Biochemist: The target is a phage-related protein, possibly a single domain of it: MSTVAEIIRDALGYLRVLDANEAAEAEDATTAMRMLNLMMHSWQANNLALGWHEVTNPTDILPAPKQAEIAIACNLAVLLAARYGAPLDQAVIDHARYEKANLISAAIRAEDARMTYDLPRPAQQRVRDTVEDDP

The starting design is a 75-residue minibinder: MDRKKLRKKLKKIQKELEEVRKDFEGDPESVKLVFAYAAGKSNSPEAKAAFQIYLQILNSLDNVDAALNFLDELD

In silico complex, binder last:
Amino acid sequence: MSTVAEIIRDALGYLRVLDANEAAEAEDATTAMRMLNLMMHSWQANNLALGWHEVTNPTDILPAPKQAEIAIACNLAVLLAARYGAPLDQAVIDHARYEKANLISAAIRAEDARMTYDLPRPAQQRVRDTVEDDP
Amino acid sequence: MDRKKLRKKLKKIQKELEEVRKDFEGDPESVKLVFAYAAGKSNSPEAKAAFQIYLQILNSLDNVDAALNFLDELD
């Protein structure tokens, strides 16, 4: 289980803002945590719901599946990179996009068991949907 | 639209979105607004809009990536 602080440290590490053992300054941690909440709410609004609830304390346990942690840290790093004016390594950008695409696939499978490219249209006729007025 | 044509168009859109992202990130005023909003130092409509624009650019790239990945599964 990772805390919010650990994820923020990982994100800042991708930017080479912090050494491995260095704690973020309070202002940087506050900005990163607000950015994290905004990012995760945006993911939910964009159909990637991971069970996020807003975090308010760096010692909070990250409210996301363990397998989402690297995607969250990498994507947070992408968002934070502009603040520090440093060019972000393309490998980090590619990894962030790759890991988020994996989360999207996993979330779709968990939500609906599967998604097919046929895009089945079961709504053509589903008697179950009209129980209120029809047998 | 057939799959090959759709993939080609999505790749073109991806490339354009990557250029938009880089242009946004290279604009000091836009970045300043994004981080003023993120740090809670500004709640102006301009800062909020800059932040949302940046997030939507990034989400658009991720959605195009996901669409391309699903197309690759058909092959």

What is the site like?

Structural biologist: It is a helical surface, with nonpolar target residues such as M35, L38 and L79 alongside basic ones such as R83, R97 and K100. Every structure and outcome here is computed, not measured in an assay.

Biochemist: The first variant changes the binder's E to S at position 16, V to I at 31, L to W at 58 and F to L at 70. The start has no reliable placement, so no contacts to compare. Do these swaps reduce affinity?

Structural biologist: No, they greatly raise predicted affinity. This becomes the template, the best design so far, on which further swaps build. In helix 3, W58 rests against target V78, I93 and R97, while L70 grazes S105 and I108. Binder I31 brushes target A82, and S16 has no steady partner. The broad tryptophan ring plausibly anchors the complex, but its contribution isn't isolated.

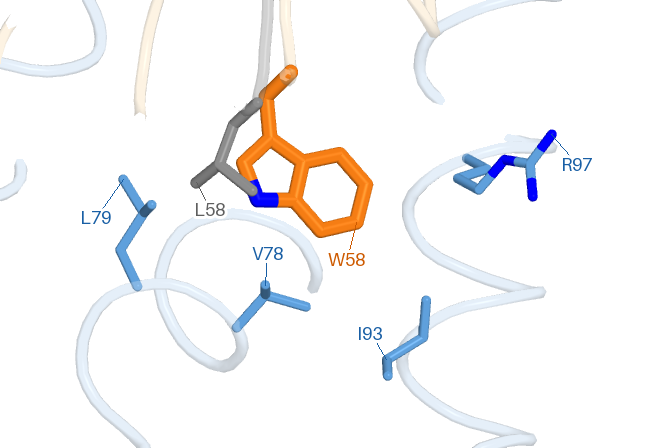
L to W at position 58, with the old side chain gray, the new one orange, and target V78, L79, I93 and R97 blue. Dashes in these pictures mark polar contacts in a single prediction; some don't hold up in repeat predictions, and the text doesn't count them.

Biochemist: Binder F35, in helix 2, touches target M35, L79, L80 and A82. In helix 3, L55 meets target S42 and L79, and Q56 hydrogen-bonds to N46. Would F to K at position 35, L to Y at 55 and Q to H at 56 be preferred?

Structural biologist: No, the template is predicted to bind far better. The variant has no dependable placement, perhaps because lysine brings charge into a nonpolar patch or tyrosine crowds it.

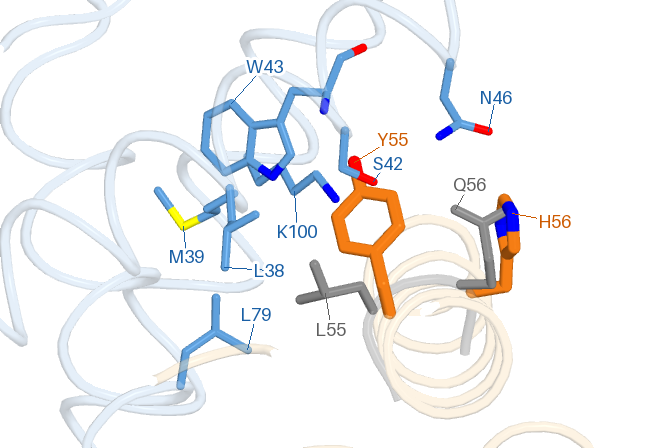
L to Y at position 55 and Q to H at 56, near target S42, N46 and L79.

Biochemist: Binder E18, in helix 1, lies against target R97 and forms a salt bridge with it. Does E to D at position 18 help or harm?

Structural biologist: Neither, really, in the prediction, so the template stays. The shorter acid keeps the bridge, which may be all this position needs, though binder F35 loses target L79.

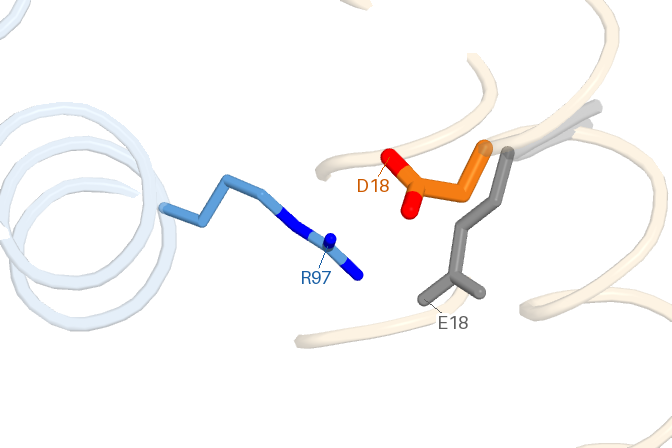
E to D at position 18, beside target R97.

Biochemist: In helix 3, F51 touches target M35 and L38, L61 touches R97, and D62 bridges to K100. How do F to A at position 51, L to F at 61 and D to P at 62 alter the interaction?

Structural biologist: The modelled interaction is greatly diminished, with no convincing arrangement. Alanine removes nonpolar bulk, and proline removes a charge and may distort the helix.

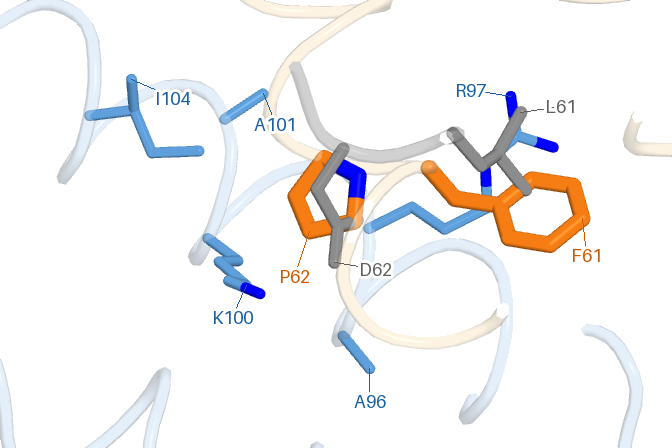
D to P at position 62 and L to F at 61, overlaid on the template's pose near target R97 and K100.

Biochemist: Binder R21 sits near the like-charged target R97, and A39 skims target T31, R34 and R83. Binder N59 hydrogen-bonds to target S42 and K100, and L70 grazes S105 and I108. Sort R to I at position 21, A to R at 39, N to T at 59 and L to Y at 70: stronger, weaker or unchanged?

Structural biologist: A much weaker predicted binder, with no settled placement. Threonine may miss asparagine's hydrogen bonds, and R39 would approach target arginines.

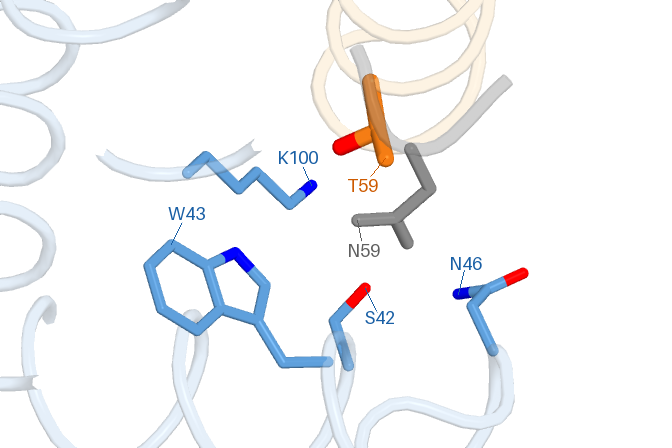
N to T at position 59, near target S42, N46 and K100.

Biochemist: The binder's loop residue K41 brushes target E27, while L55 meets S42 and L79, and L61 meets R97. Do K to F at position 41, L to F at 55 and L to M at 61 reduce affinity?

Structural biologist: Yes, predicted affinity falls sharply, and the docking becomes uncertain. A ring at 55 may fit poorly, though other swaps again accompany it.

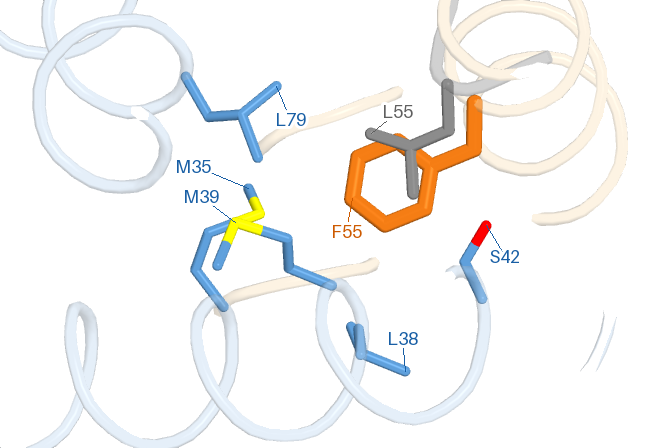
L to F at position 55, near target L38, S42 and L79.

Biochemist: Would F to M at position 35 be preferred, giving up the ring against target M35, L79, L80 and A82?

Structural biologist: Yes, it is predicted to bind better and becomes the template. Binder M35 lies against target A82 and R83. A flexible nonpolar chain probably follows this surface more comfortably than a rigid ring.

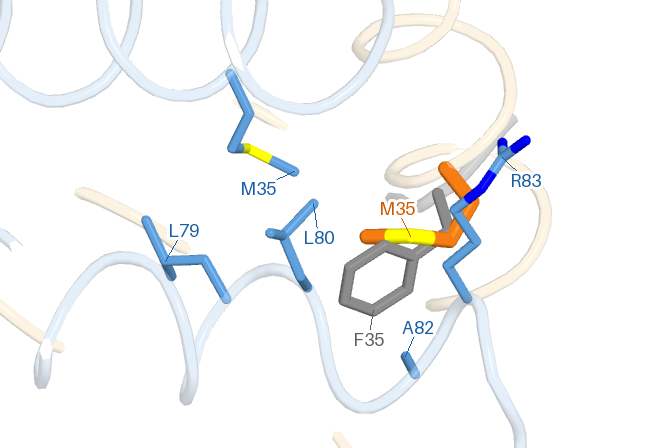
F to M at binder position 35, near target M35, L79, A82 and R83.

Biochemist: Binder A38 touches target M35 and makes a backbone hydrogen bond to R34. A39 skims target T31, R34 and R83, and A66 meets A101 and I104. Do A to E at position 38, A to L at 39 and A to K at 66 help or harm?

Structural biologist: They severely harm predicted binding, leaving no trustworthy pose. These alanines probably allow a close approach that larger side chains obstruct.

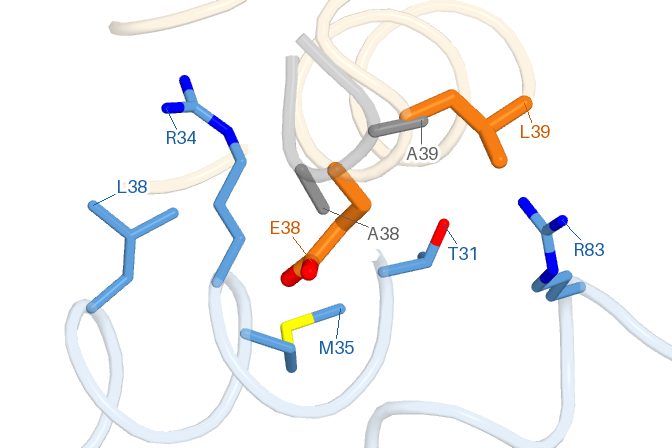
A to E at position 38 and A to L at 39, overlaid on the template's pose near target R34, M35 and R83.

Biochemist: Binder N69 hydrogen-bonds to target N102, with A38 and L55 placed as before. How do A to I at position 38, L to V at 55 and N to L at 69 alter the interaction?

Structural biologist: It is greatly diminished in the model. I38 keeps target M35 but loses the R34 bond, V55 loses target L79, and L69 rests against target Y98, A101 and N102 without hydrogen bonding. The added packing apparently cannot repay those losses.

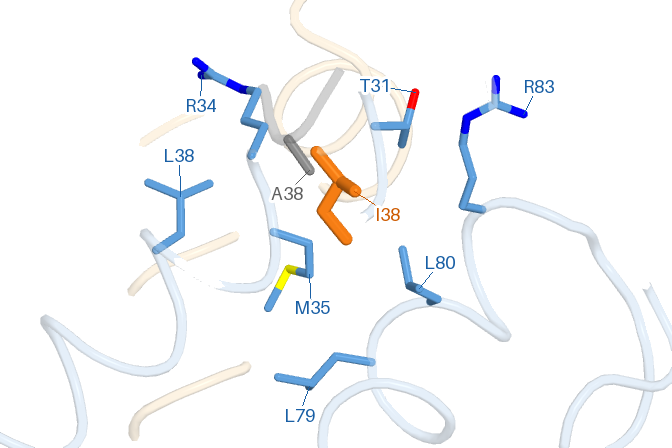
A to I at position 38, near target R34 and M35.

Biochemist: Binder E18 bridges to target R97, L55 meets S42 and L79, and K41 now lacks a steady partner. Are E to D at position 18, K to E at 41 and L to M at 55 together stronger, weaker or unchanged?

Structural biologist: Stronger, by prediction, and all three enter the template. D18 keeps its bridge, E41 gains one to target R83, and M55 keeps leucine's partners, although binder F51 loses target M35. Since the swap at 18 is neutral alone, the new charge pair or methionine's flexibility seems likelier to matter.

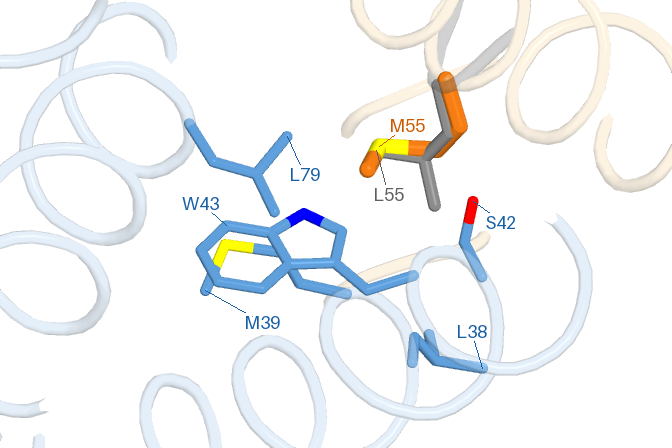
L to M at position 55, near target M39, S42 and L79.

Biochemist: Binder I31 now rests on target A82, with D18 and M55 as just described. Do D to P at position 18, I to V at 31 and M to R at 55 reduce affinity?

Structural biologist: Yes, computed affinity drops steeply, and no clear binding mode emerges. Proline may disrupt helix 1, and arginine may bury a charge beside target L79.

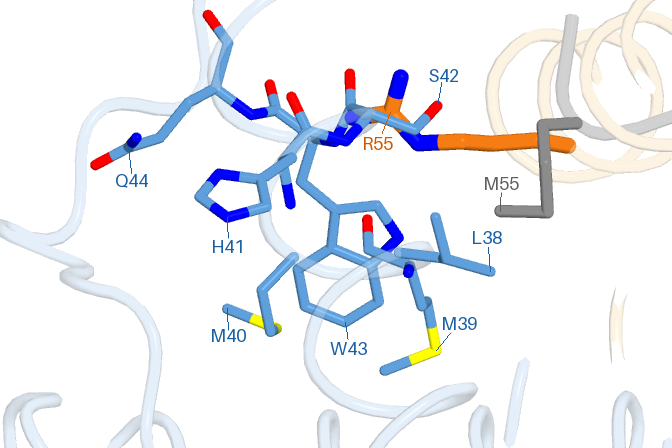
M to R at position 55, overlaid on the template's pose near target M39, S42 and W43.

Biochemist: Binder L6, in helix 1, makes no consistent target contact. Would L to I at position 6 be preferred?

Structural biologist: No, neither is expected to bind better, so the template stays. Isoleucine also lacks a partner, which fits a conservative swap outside the interface.

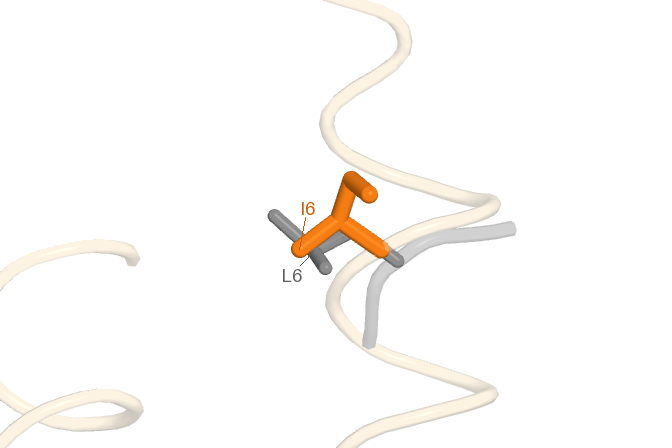
L to I at position 6, with no target residue close enough to draw.

Biochemist: Binder M55 meets target S42 and L79, L61 meets R97, and D62 pairs with K100. Do M to H at position 55, L to R at 61 and D to N at 62 help or harm?

Structural biologist: They harm predicted binding badly, and the placement is unresolved. Arginine may repel target R97, while asparagine cannot form the salt bridge.

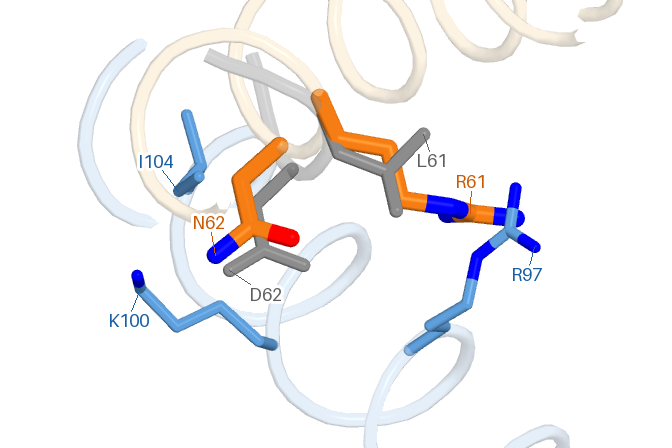
D to N at position 62 and L to R at 61, overlaid on the template's pose near target R97 and K100.

Biochemist: Binder A38 meets target R34 and M35, F51 meets L38, and D65 bridges to R97. What do A to M at position 38, F to W at 51 and D to E at 65 do to the interaction?

Structural biologist: The predicted interaction is much diminished. Binder M38 and W51 both reach target L79, which binder Y54 loses. E65 trades its bridge for contact with target A101, and W58 gains target I93. Crowding or the lost bridge could outweigh the gains.

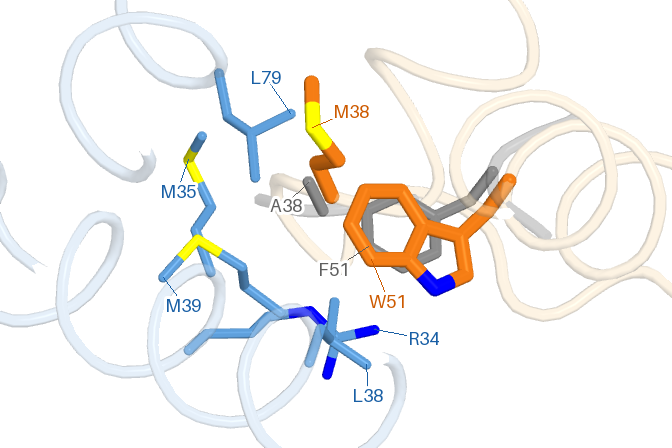
A to M at position 38 and F to W at 51, near target M35, L38 and L79.

Biochemist: Binder Y37 touches target L38 and makes a backbone hydrogen bond to R34, while M55 and L61 have their usual partners. How would you sort Y to L at position 37, M to L at 55 and L to W at 61?

Structural biologist: As a weaker predicted binder. L55 and W61 keep those partners, but L37 only grazes its own. Despite some packing gained elsewhere, binder D65 loses its bridge and A66 loses target A101 and I104, suggesting that helix 3 shifts.

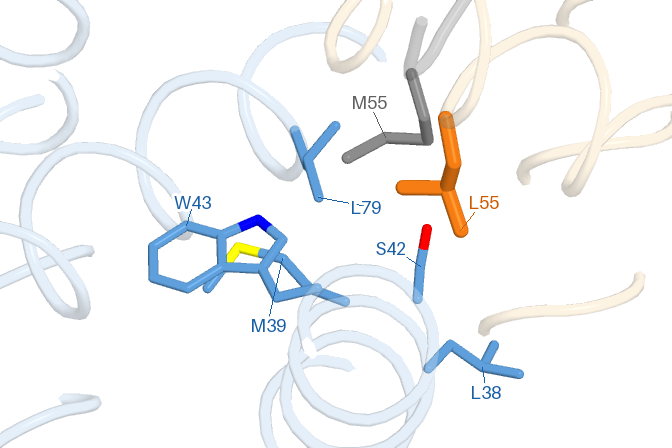
M to L at position 55, near target M39, S42 and L79.

Biochemist: Does D to W at position 62, replacing the acid paired with target K100, reduce affinity?

Structural biologist: Yes, by a large predicted margin. W62 touches target W43, N75 and K100 and hydrogen-bonds to N75, but the salt bridge disappears, as does binder N59's bond to K100. That lysine seems to need polar partners more than extra packing.

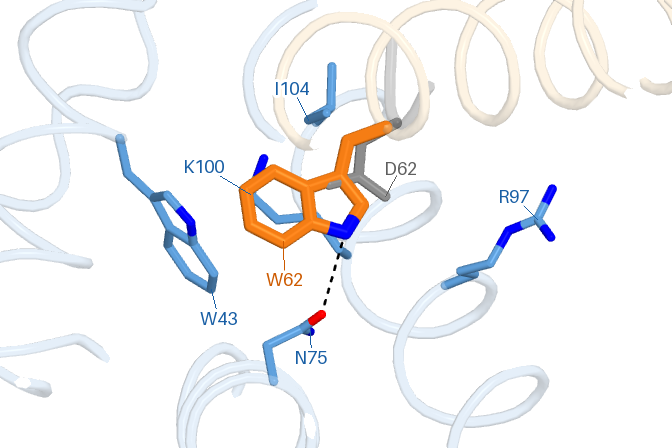
D to W at position 62, near target W43, N75 and K100.

Biochemist: Binder F51 meets target L38, M55 meets S42 and L79, and D65 pairs with R97. Would F to I at position 51, M to L at 55 and D to P at 65 be preferred?

Structural biologist: No, the template is expected to bind far better. I51 moves to target M35, and L55 adds target L38 and M39. P65 touches target A101, but both it and L61 lose target R97. Proline plausibly strains the helix too.

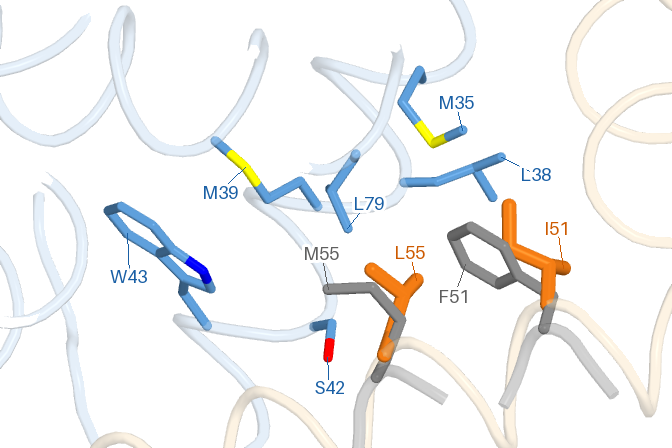
M to L at position 55 and F to I at 51, near target M35, L38 and L79.

Biochemist: The binder's loop residue G40 just brushes target R34. Does G to Y at position 40 help or harm?

Structural biologist: It harms modelled binding. Tyrosine lies against target T30 and R34, but binder A38 loses its backbone bond to R34. Glycine may permit a turn that supports this bond.

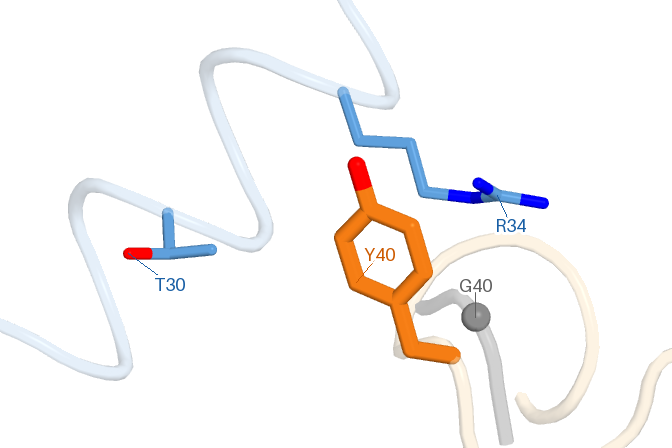
G to Y at position 40, beside target T30 and R34.

Biochemist: Binder K11 and V34, in helices 1 and 2, lack steady target partners, while E73, in helix 3, bridges to target R109. How do K to E at position 11, V to A at 34 and E to D at 73 alter the interaction?

Structural biologist: The predicted interaction is greatly enhanced, and all three are kept. D73 retains the bridge, and E11 and A34 remain unpartnered. Binder A39 now settles against target R83, and N69 gains a hydrogen bond to target S105. The binder may seat more closely, but the swapped residues' own contacts don't explain the gain.

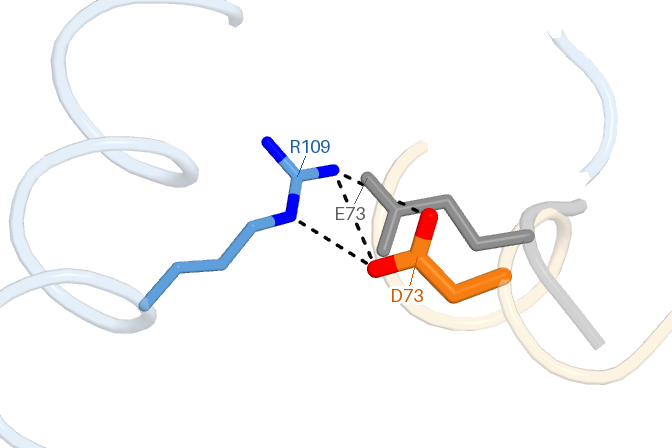
E to D at position 73, beside target R109.

Biochemist: Which design is best overall?

Structural biologist: That one, with a confidently modelled interface and far better predicted binding than the start: MDRKKLRKKLEKIQKSLDEVRKDFEGDPESIKLAMAYAAGESNSPEAKAAFQIYMQIWNSLDNVDAALNLLDDLD

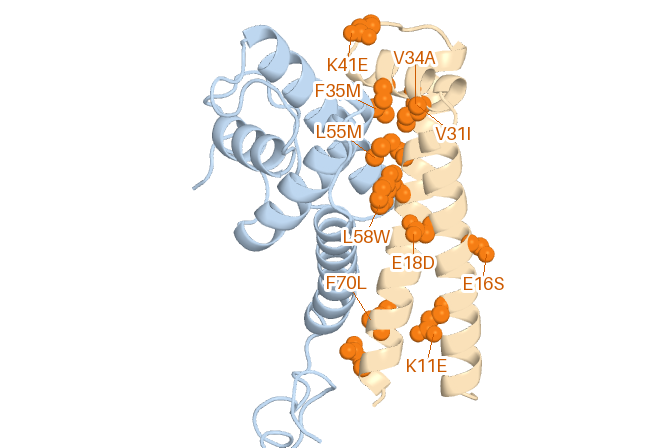
The final complex, with the target pale blue, the binder pale orange and side chains that differ from the start as orange spheres.

Biochemist: What does this target want from a binder?

Structural biologist: The predictions favor a nonpolar core on helix 3, with F51, Y54, M55 and W58 covering target L38, M39, V78 and L79, joined from helix 2 by a flexible methionine at 35. Around it, they favor acids facing the target's bases: binder D18 and D65 at R97, E41 at R83, D62 at K100 and D73 at R109. Binder N59 and N69 add hydrogen bonds, while positions 38, 39, 40 and 66 stay small.

Single swaps support methionine over phenylalanine at 35, glycine over tyrosine at 40 and aspartate over tryptophan at 62. Combined swaps argue, less directly, against helical prolines, rings or charge at 55, and positive side chains facing the target's arginines. Extra packing is generally disfavored when it costs a salt bridge or hydrogen bond.